Editing a nanobody against a bacterial DUF3224 protein

The site on this bacterial DUF3224 domain-containing protein posed a problem of mixed chemistry. Built largely from strands and adjoining loops, it set aliphatic and aromatic side chains among charged groups and exposed backbone. A binder had to cover nonpolar surface while finding partners for the polar groups it shielded from water. Nothing here was measured: all structures and effects on binding were predicted.

Target sequence: MNPIAKGHFDIQLEPQTLSGVAESTGLGRLSLNKTYHGDLQATSQGEMLSFRSSTQGSAGYVAMEKVSGTLHGRSGTFVLQHSATMTRGAPAQSIDVVPDSGTDALSGISGSLIITIADGKHFYAFDYALPEARDGAHG

Starting nanobody (VHH) sequence: EVQLVESGGGLVQTGDSLRLSCAASGSTSGILFEAWFRQAPGKQRELVARVFVMDIITYADFAKVRFTISRDTAKQTVYLQMSSLRPEDTAVYYCAVRYRGKLYWGQGTQVTVSS

Folding the sequences together gives this model.
Amino acid sequence: MNPIAKGHFDIQLEPQTLSGVAESTGLGRLSLNKTYHGDLQATSQGEMLSFRSSTQGSAGYVAMEKVSGTLHGRSGTFVLQHSATMTRGAPAQSIDVVPDSGTDALSGISGSLIITIADGKHFYAFDYALPEARDGAHG
Amino acid sequence: EVQLVESGGGLVQTGDSLRLSCAASGSTSGILFEAWFRQAPGKQRELVARVFVMDIITYADFAKVRFTISRDTAKQTVYLQMSSLRPEDTAVYYCAVRYRGKLYWGQGTQVTVSS
């Protein structure tokens, strides 16, 4: 069983200018800043691309964010990649650690994160794994 | 084109709750966010809350605890639930959408909180 880190986060999203080739597409580009609370005590910065279709409740986004802080007392950084859709109200999401993005005490981290939104608040559950520490030589 | 109509404002007492509604008409394609802003007497208009794709929500710092933004996609309606109201919350509250790089505004609804 992998450990699971739980908590909530605050997020700020700010509109950003699309690249020239994308200006007329109706895509959204957003910078993101998060503060994670709970078992993950961290901040993150990143980028999001989004689109909302003309069908109510249908949309999608992708994002990358670099997380810096402590996870169950271990300090370091790692990167999360997001791919999420809503299909006429039905959500689906995939939020995963980018392979080999961990640093310091989080080196080797892997895992998946789930976001739940309730009453205007963002909750997370992060199912992660770290490699076991290697001791010196054993007989 | 998107048109916005706010409702739900009024005169209330300190400590009361109030729910504002914003009905939107038109296509949602290309809308980046829906938002609530407010403008108190003698002050500049300020952001209260935004709702983005996938119901991702952001709040201004002053609103994080006492205000909740939500969206009913079936009705194309955005709500602002305000609780524990204080006289400092007295303002005209505006619904807005960001569409094709521009903000579009409703007419506003007055909220007055008496002591």

Residues are numbered sequentially along each chain, without an antibody numbering scheme. Every edit was made in the binder, whose starting contacts came mostly from CDR1 and CDR2.

1. S29->Y appeared to improve predicted binding to the target. In CDR1, the small serine had rested only against target S54. The tyrosine lay against target F51, S53 and S54 and hydrogen-bonded to the backbone of target T25, while its own backbone paired with that of target S53. Binder M54 also reached target P91. A large ring with a polar tip probably suited this junction of strand and loops, and the mutant became the best design so far.

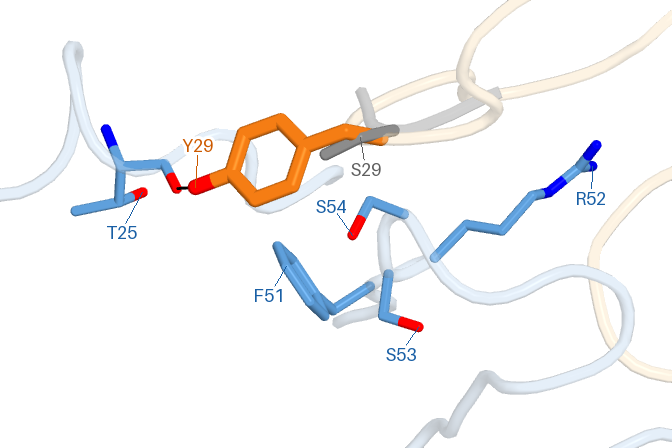
S29->Y beside target T25, F51, R52, S53 and S54, with the old side chain in gray, the new one in orange and target residues in blue. Here and below, any dashes link polar atoms that lie close in one sampled model; a bond that most other predictions lack is treated as absent in the text.

2. For the binder carrying Y29->L and M54->E, predicted association was strongly disfavored relative to the best design so far. No reliable pose emerged, so the new contacts were unknown. Leucine lacked the ring and hydroxyl of Y29, and glutamate put a charge where M54, in CDR2, had nestled against target Y61, A84, T85, M86 and P91. Burying a carboxylate in that mostly nonpolar patch would be costly, but either edit could have been responsible. Neither was kept.

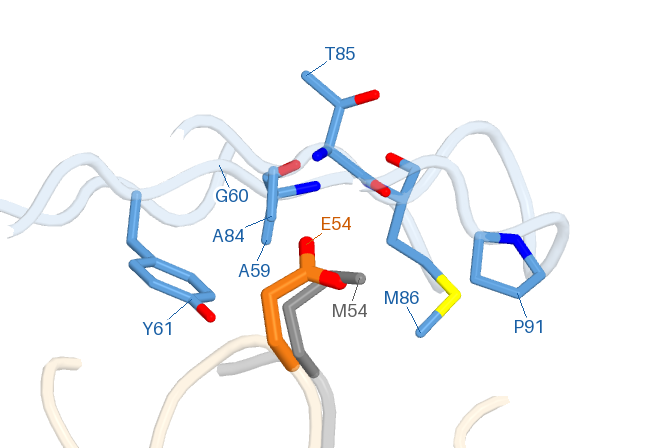
M54->E with target A59, G60, Y61, A84, T85, M86 and P91.

3. The mutant with L32->Q and V53->T looked like a much worse binder in the prediction than the best design so far. L32, in CDR1, had covered target P15, G28 and L30; glutamine kept only G28 and added a hydrogen bond to the backbone of target L27. V53, in CDR2, had touched target S50, A59 and Y61; threonine retained only S50. Binder T28 and Y29 also lost their hydrogen bonds to the target backbone. Both edits made a nonpolar contact more polar, a plausible cause of the decline, and both were dropped.

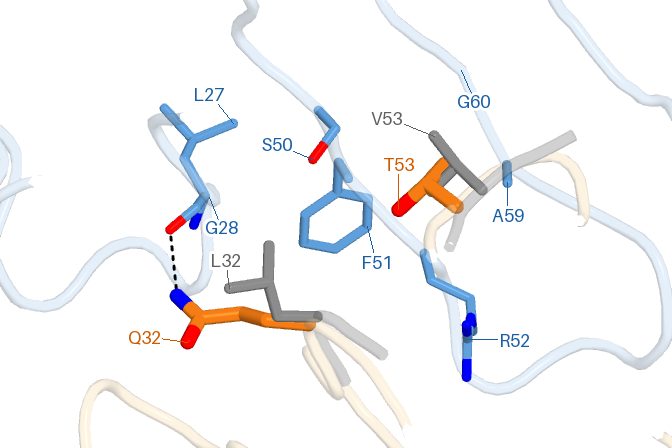
V53->T and L32->Q with target L27, G28, S50, F51, R52, A59 and G60.

4. Against the best design so far, V53->H with I56->Y was predicted to leave a poorer binder. Histidine kept target S50 and Y61 but exchanged A59 for M48. At CDR2 position 56, isoleucine had touched target I11 and Y61; tyrosine added target F9, I115 and I117 and a hydrogen bond to Y61. Meanwhile, binder L32 slipped off target G28, and binder M54 off target P91. The bulky rings may have gained local contact at the expense of the surrounding fit. The pair was set aside.

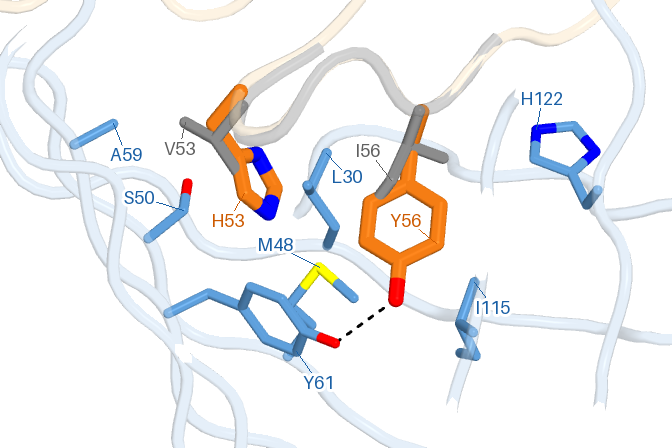
I56->Y and V53->H with target L30, M48, S50, A59, Y61, I115 and H122.

5. L32->E appeared to impair predicted binding severely. Where leucine had sat against target P15, G28 and L30, glutamate only grazed P15 and R52, forming no salt bridge with the arginine. New contacts from binder I56 to target L13 and binder T68 to target D119 did not compensate. This lone edit isolated position 32 and suggested that the patch beneath it needed nonpolar cover. Leucine stayed.

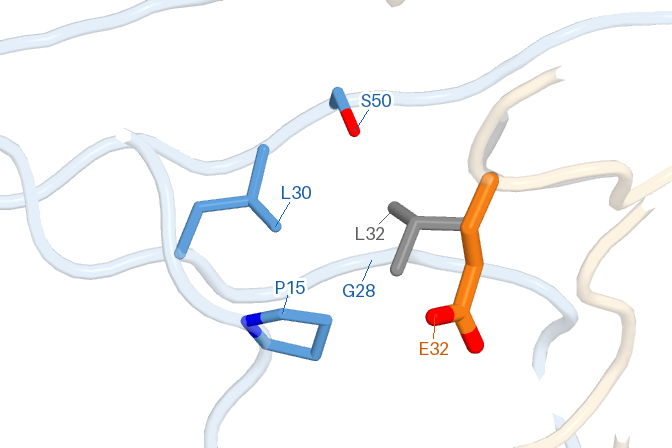
L32->E with target P15, G28, L30 and S50.

6. With V51->E and R98->N, modelled association was disfavored relative to the best design so far. CDR2 position 51 only brushed target R52, whether valine or glutamate. In CDR3, the long R98 had leaned on target P15, which the shorter asparagine scarcely reached. Binder T28 and Y29 also lost their hold on target S53, although binder F33 picked up P15. Lost reach or a shifted CDR1 could have explained the result, and neither edit was retained.

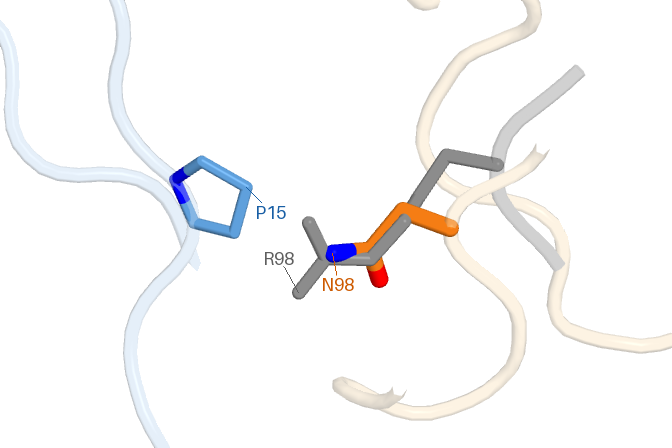
R98->N beside target P15.

7. In the prediction, the V53->I and I56->Q mutant looked like a far worse binder than the best design so far. Isoleucine at 53 kept target S50 and A59 and added F51, R52 and G60, but lost Y61. Glutamine at 56 left target I11 and Y61 for L13, and binder M54 lost target P91. An amide among nonpolar side chains may have been the penalty, or the extra bulk at 53 may have displaced the loop. Both edits were discarded.

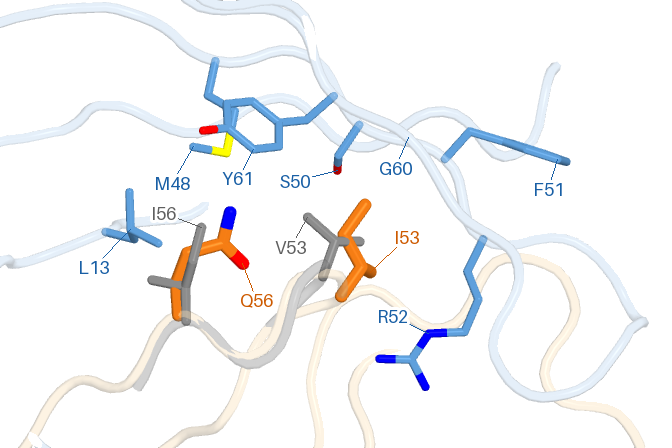
V53->I and I56->Q with target L13, M48, S50, F51, R52, G60 and Y61.

8. I57->R with Y59->N was predicted to leave the binder about level with the best design so far. Arginine gave up the isoleucine's contact with target G120 but preserved the backbone hydrogen bond to target H122, which needed no particular side chain. Y59, also in CDR2, had only skimmed G120, and asparagine made no lasting contact. Little seemed to depend on the lost contacts, and the edits were not carried forward.

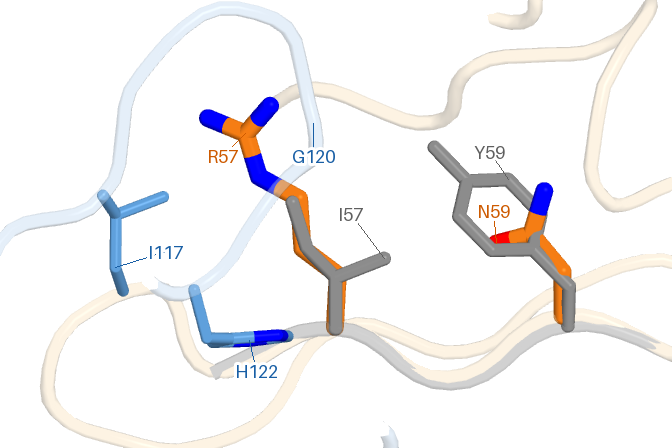
I57->R and Y59->N with target I117, G120 and H122.

9. T28->I with Y59->I appeared to weaken predicted binding greatly. In CDR1, T28 had hydrogen-bonded to the backbone of target S53, whereas isoleucine merely grazed target S54. Position 59 again lost its faint touch on target G120. Binder Y29 lost its backbone pairing with target S53, and binder M54 left target P91. Isoleucine at 28 may have disturbed CDR1 without offering a useful contact in return, though its share was not isolated. Neither edit was kept.

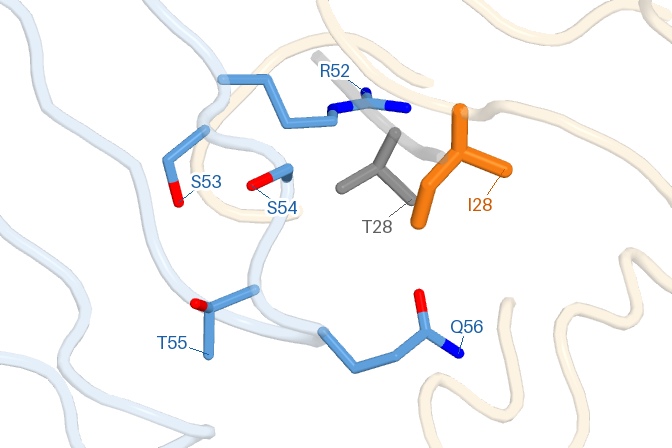
T28->I with target R52, S53, S54, T55 and Q56.

10. For the binder carrying T28->I and M54->N, computed association was heavily disfavored relative to the best design so far. The complex had no dependable pose from which to read contacts. Isoleucine removed the hydrogen-bonding hydroxyl at 28, and the short, polar asparagine seemed ill suited to the methionine's patch around target Y61 and M86. Because T28->I had already featured in a large decline, the loss could not be assigned to position 54. Both edits were dropped.

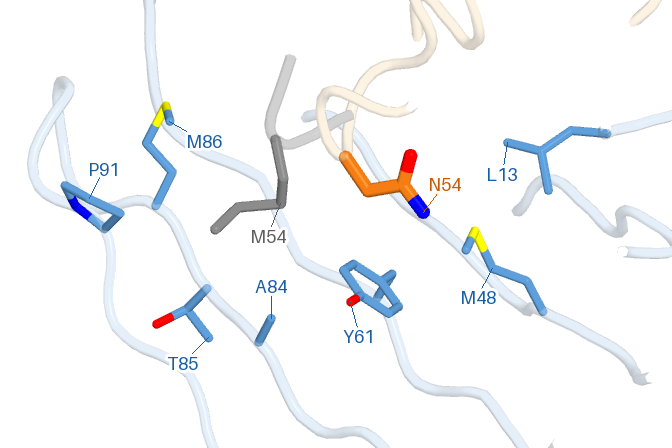
M54->N, laid onto the earlier design's pose, with target L13, M48, Y61, A84, T85, M86 and P91.

11. The T28->M and D55->G mutant looked like a better predicted binder than the best design so far. Methionine traded the hydrogen bond to target S53 for contact with target R52, which binder I31 ceased to touch. Binder Y29 lost its backbone pairing with S53, so neither bond to that serine was indispensable. In CDR2, D55 had hovered near target M86 and I117, and glycine just brushed I117. The flexible methionine may have reached where isoleucine could not, or removing a charge beside nonpolar residues may have helped. Both edits were carried forward.

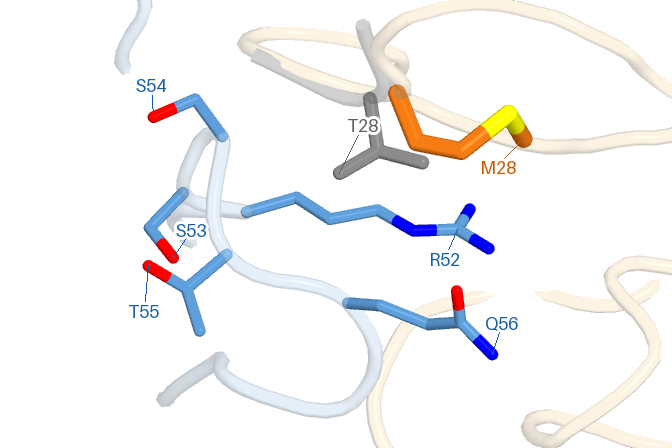
T28->M with target R52, S53, S54, T55 and Q56.

12. Against the best design so far, I56->L with I57->M was predicted to give a better binder. Leucine moved from target I11 and Y61 to L13, as glutamine had in mutant 7, but offered it a nonpolar surface. Methionine kept target G120 and the backbone bond to target H122, and extended its packing across target I117, K121 and H122. That broader cover was a plausible source of the gain, although the edits were not tested separately. This became the best design so far.

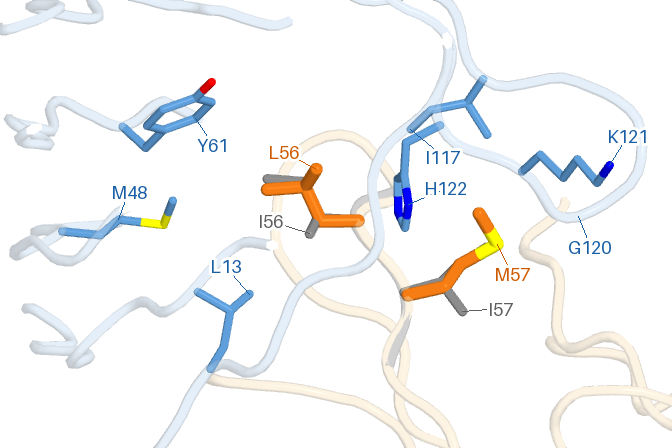
I57->M and I56->L with target L13, M48, Y61, I117, G120, K121 and H122.

13. M54->P with G55->N appeared to impair predicted binding sharply. Proline kept target Y61 and M86 and added A59 and G60, but lost A84, T85 and P91. Asparagine, like glycine, made only glancing contact. Binder V53 shifted from target S50, G60 and Y61 to R52 and A59. Introducing a rigid proline while removing a flexible glycine probably reshaped CDR2, and a salt bridge from binder K64 to target D10 did not offset the losses. The edits were rejected.

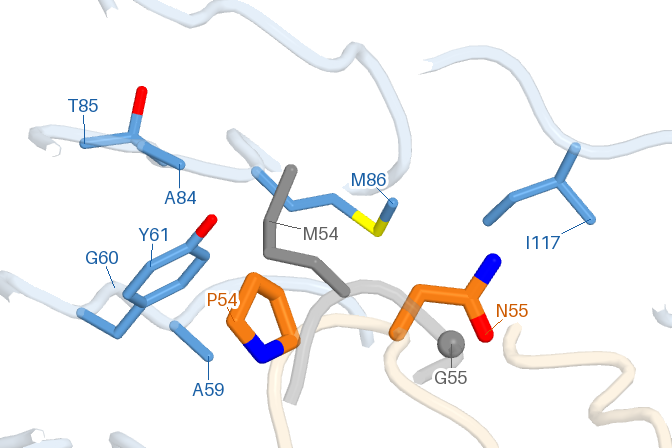
M54->P and G55->N with target A59, G60, Y61, A84, T85, M86 and I117.

14. With E34->V and Y59->F, predicted association was disfavored relative to the best design so far. E34, in CDR1, had formed a salt bridge with target R52, while valine found no stable contact. Phenylalanine skimmed target Q12 and G120 just as tyrosine had. Binder I31 gained a backbone hydrogen bond to R52, and binder M54 lost target P91. The missing salt bridge seemed the likelier cause, especially with the positive charge of binder framework R71 near R52. Neither edit was adopted.

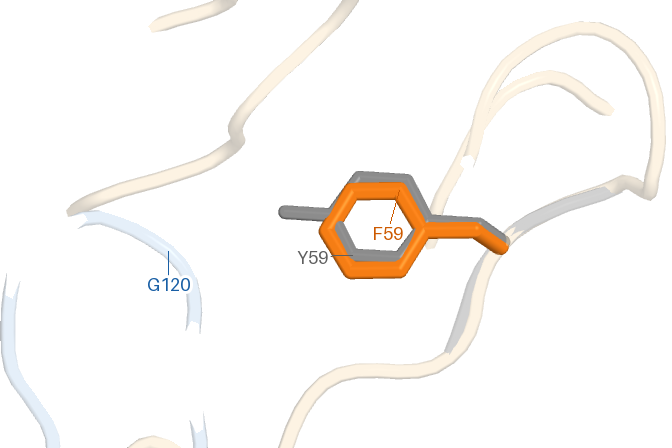
Y59->F beside target G120.

15. The S27->H and R50->N mutant looked like a worse binder in the prediction than the best design so far. CDR1 position 27 hardly met target S54 in either form. In CDR2, R50 had made a salt bridge with target E14 and a hydrogen bond to the backbone of target L13; the short, neutral asparagine kept neither. Binder M28 also lost target R52, and binder Y29 lost target S53 and S54, so changes in either loop could have contributed. Both edits were left behind.

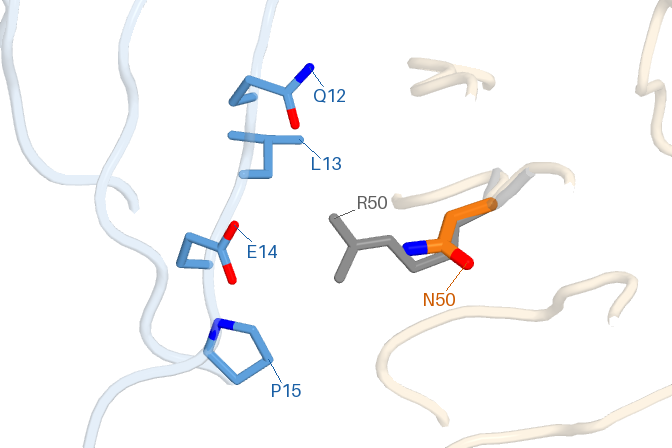
R50->N with target Q12, L13, E14 and P15.

The best design overall was mutant 12, carrying T28->M, S29->Y, D55->G, I56->L and I57->M. It was predicted to bind far better than the starting nanobody, with a confidently modelled interface.

Final sequence: EVQLVESGGGLVQTGDSLRLSCAASGSMYGILFEAWFRQAPGKQRELVARVFVMGLMTYADFAKVRFTISRDTAKQTVYLQMSSLRPEDTAVYYCAVRYRGKLYWGQGTQVTVSS

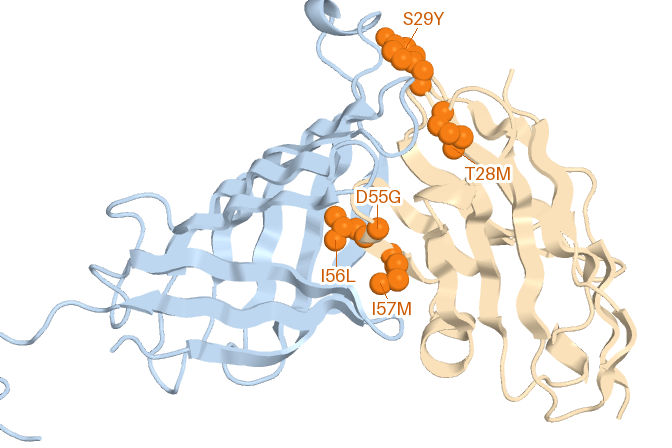
The whole final complex, with the target in pale blue, the binder in pale orange and side chains that differ from the start as orange spheres.

For this target, the predictions favored nonpolar cover supported by complementary charges. The clearest evidence, from single edits, was for tyrosine at binder 29, against target F51, S53 and S54, and leucine at binder 32, over target P15, G28 and L30. Paired edits suggested a compact valine at 53 near target S50 and Y61, methionine at 54 in the patch around target Y61 and M86, and leucine at 56 on target L13, which the unedited binder F52 also covered. They also supported methionines at 28, on target R52, and at 57, along target I117 and H122, with glycine at 55. The favored charges were binder E34 opposite target R52 and binder R50 opposite target E14, while binder R98 supplied the reach to target P15.

The predictions argued against an acidic side chain at 32 and, less directly, against polar replacements at 53, 54 and 56, proline at 54, isoleucine at 28, and giving up either salt bridge. Extra contacts from bulky side chains were not in themselves enough to improve predicted binding.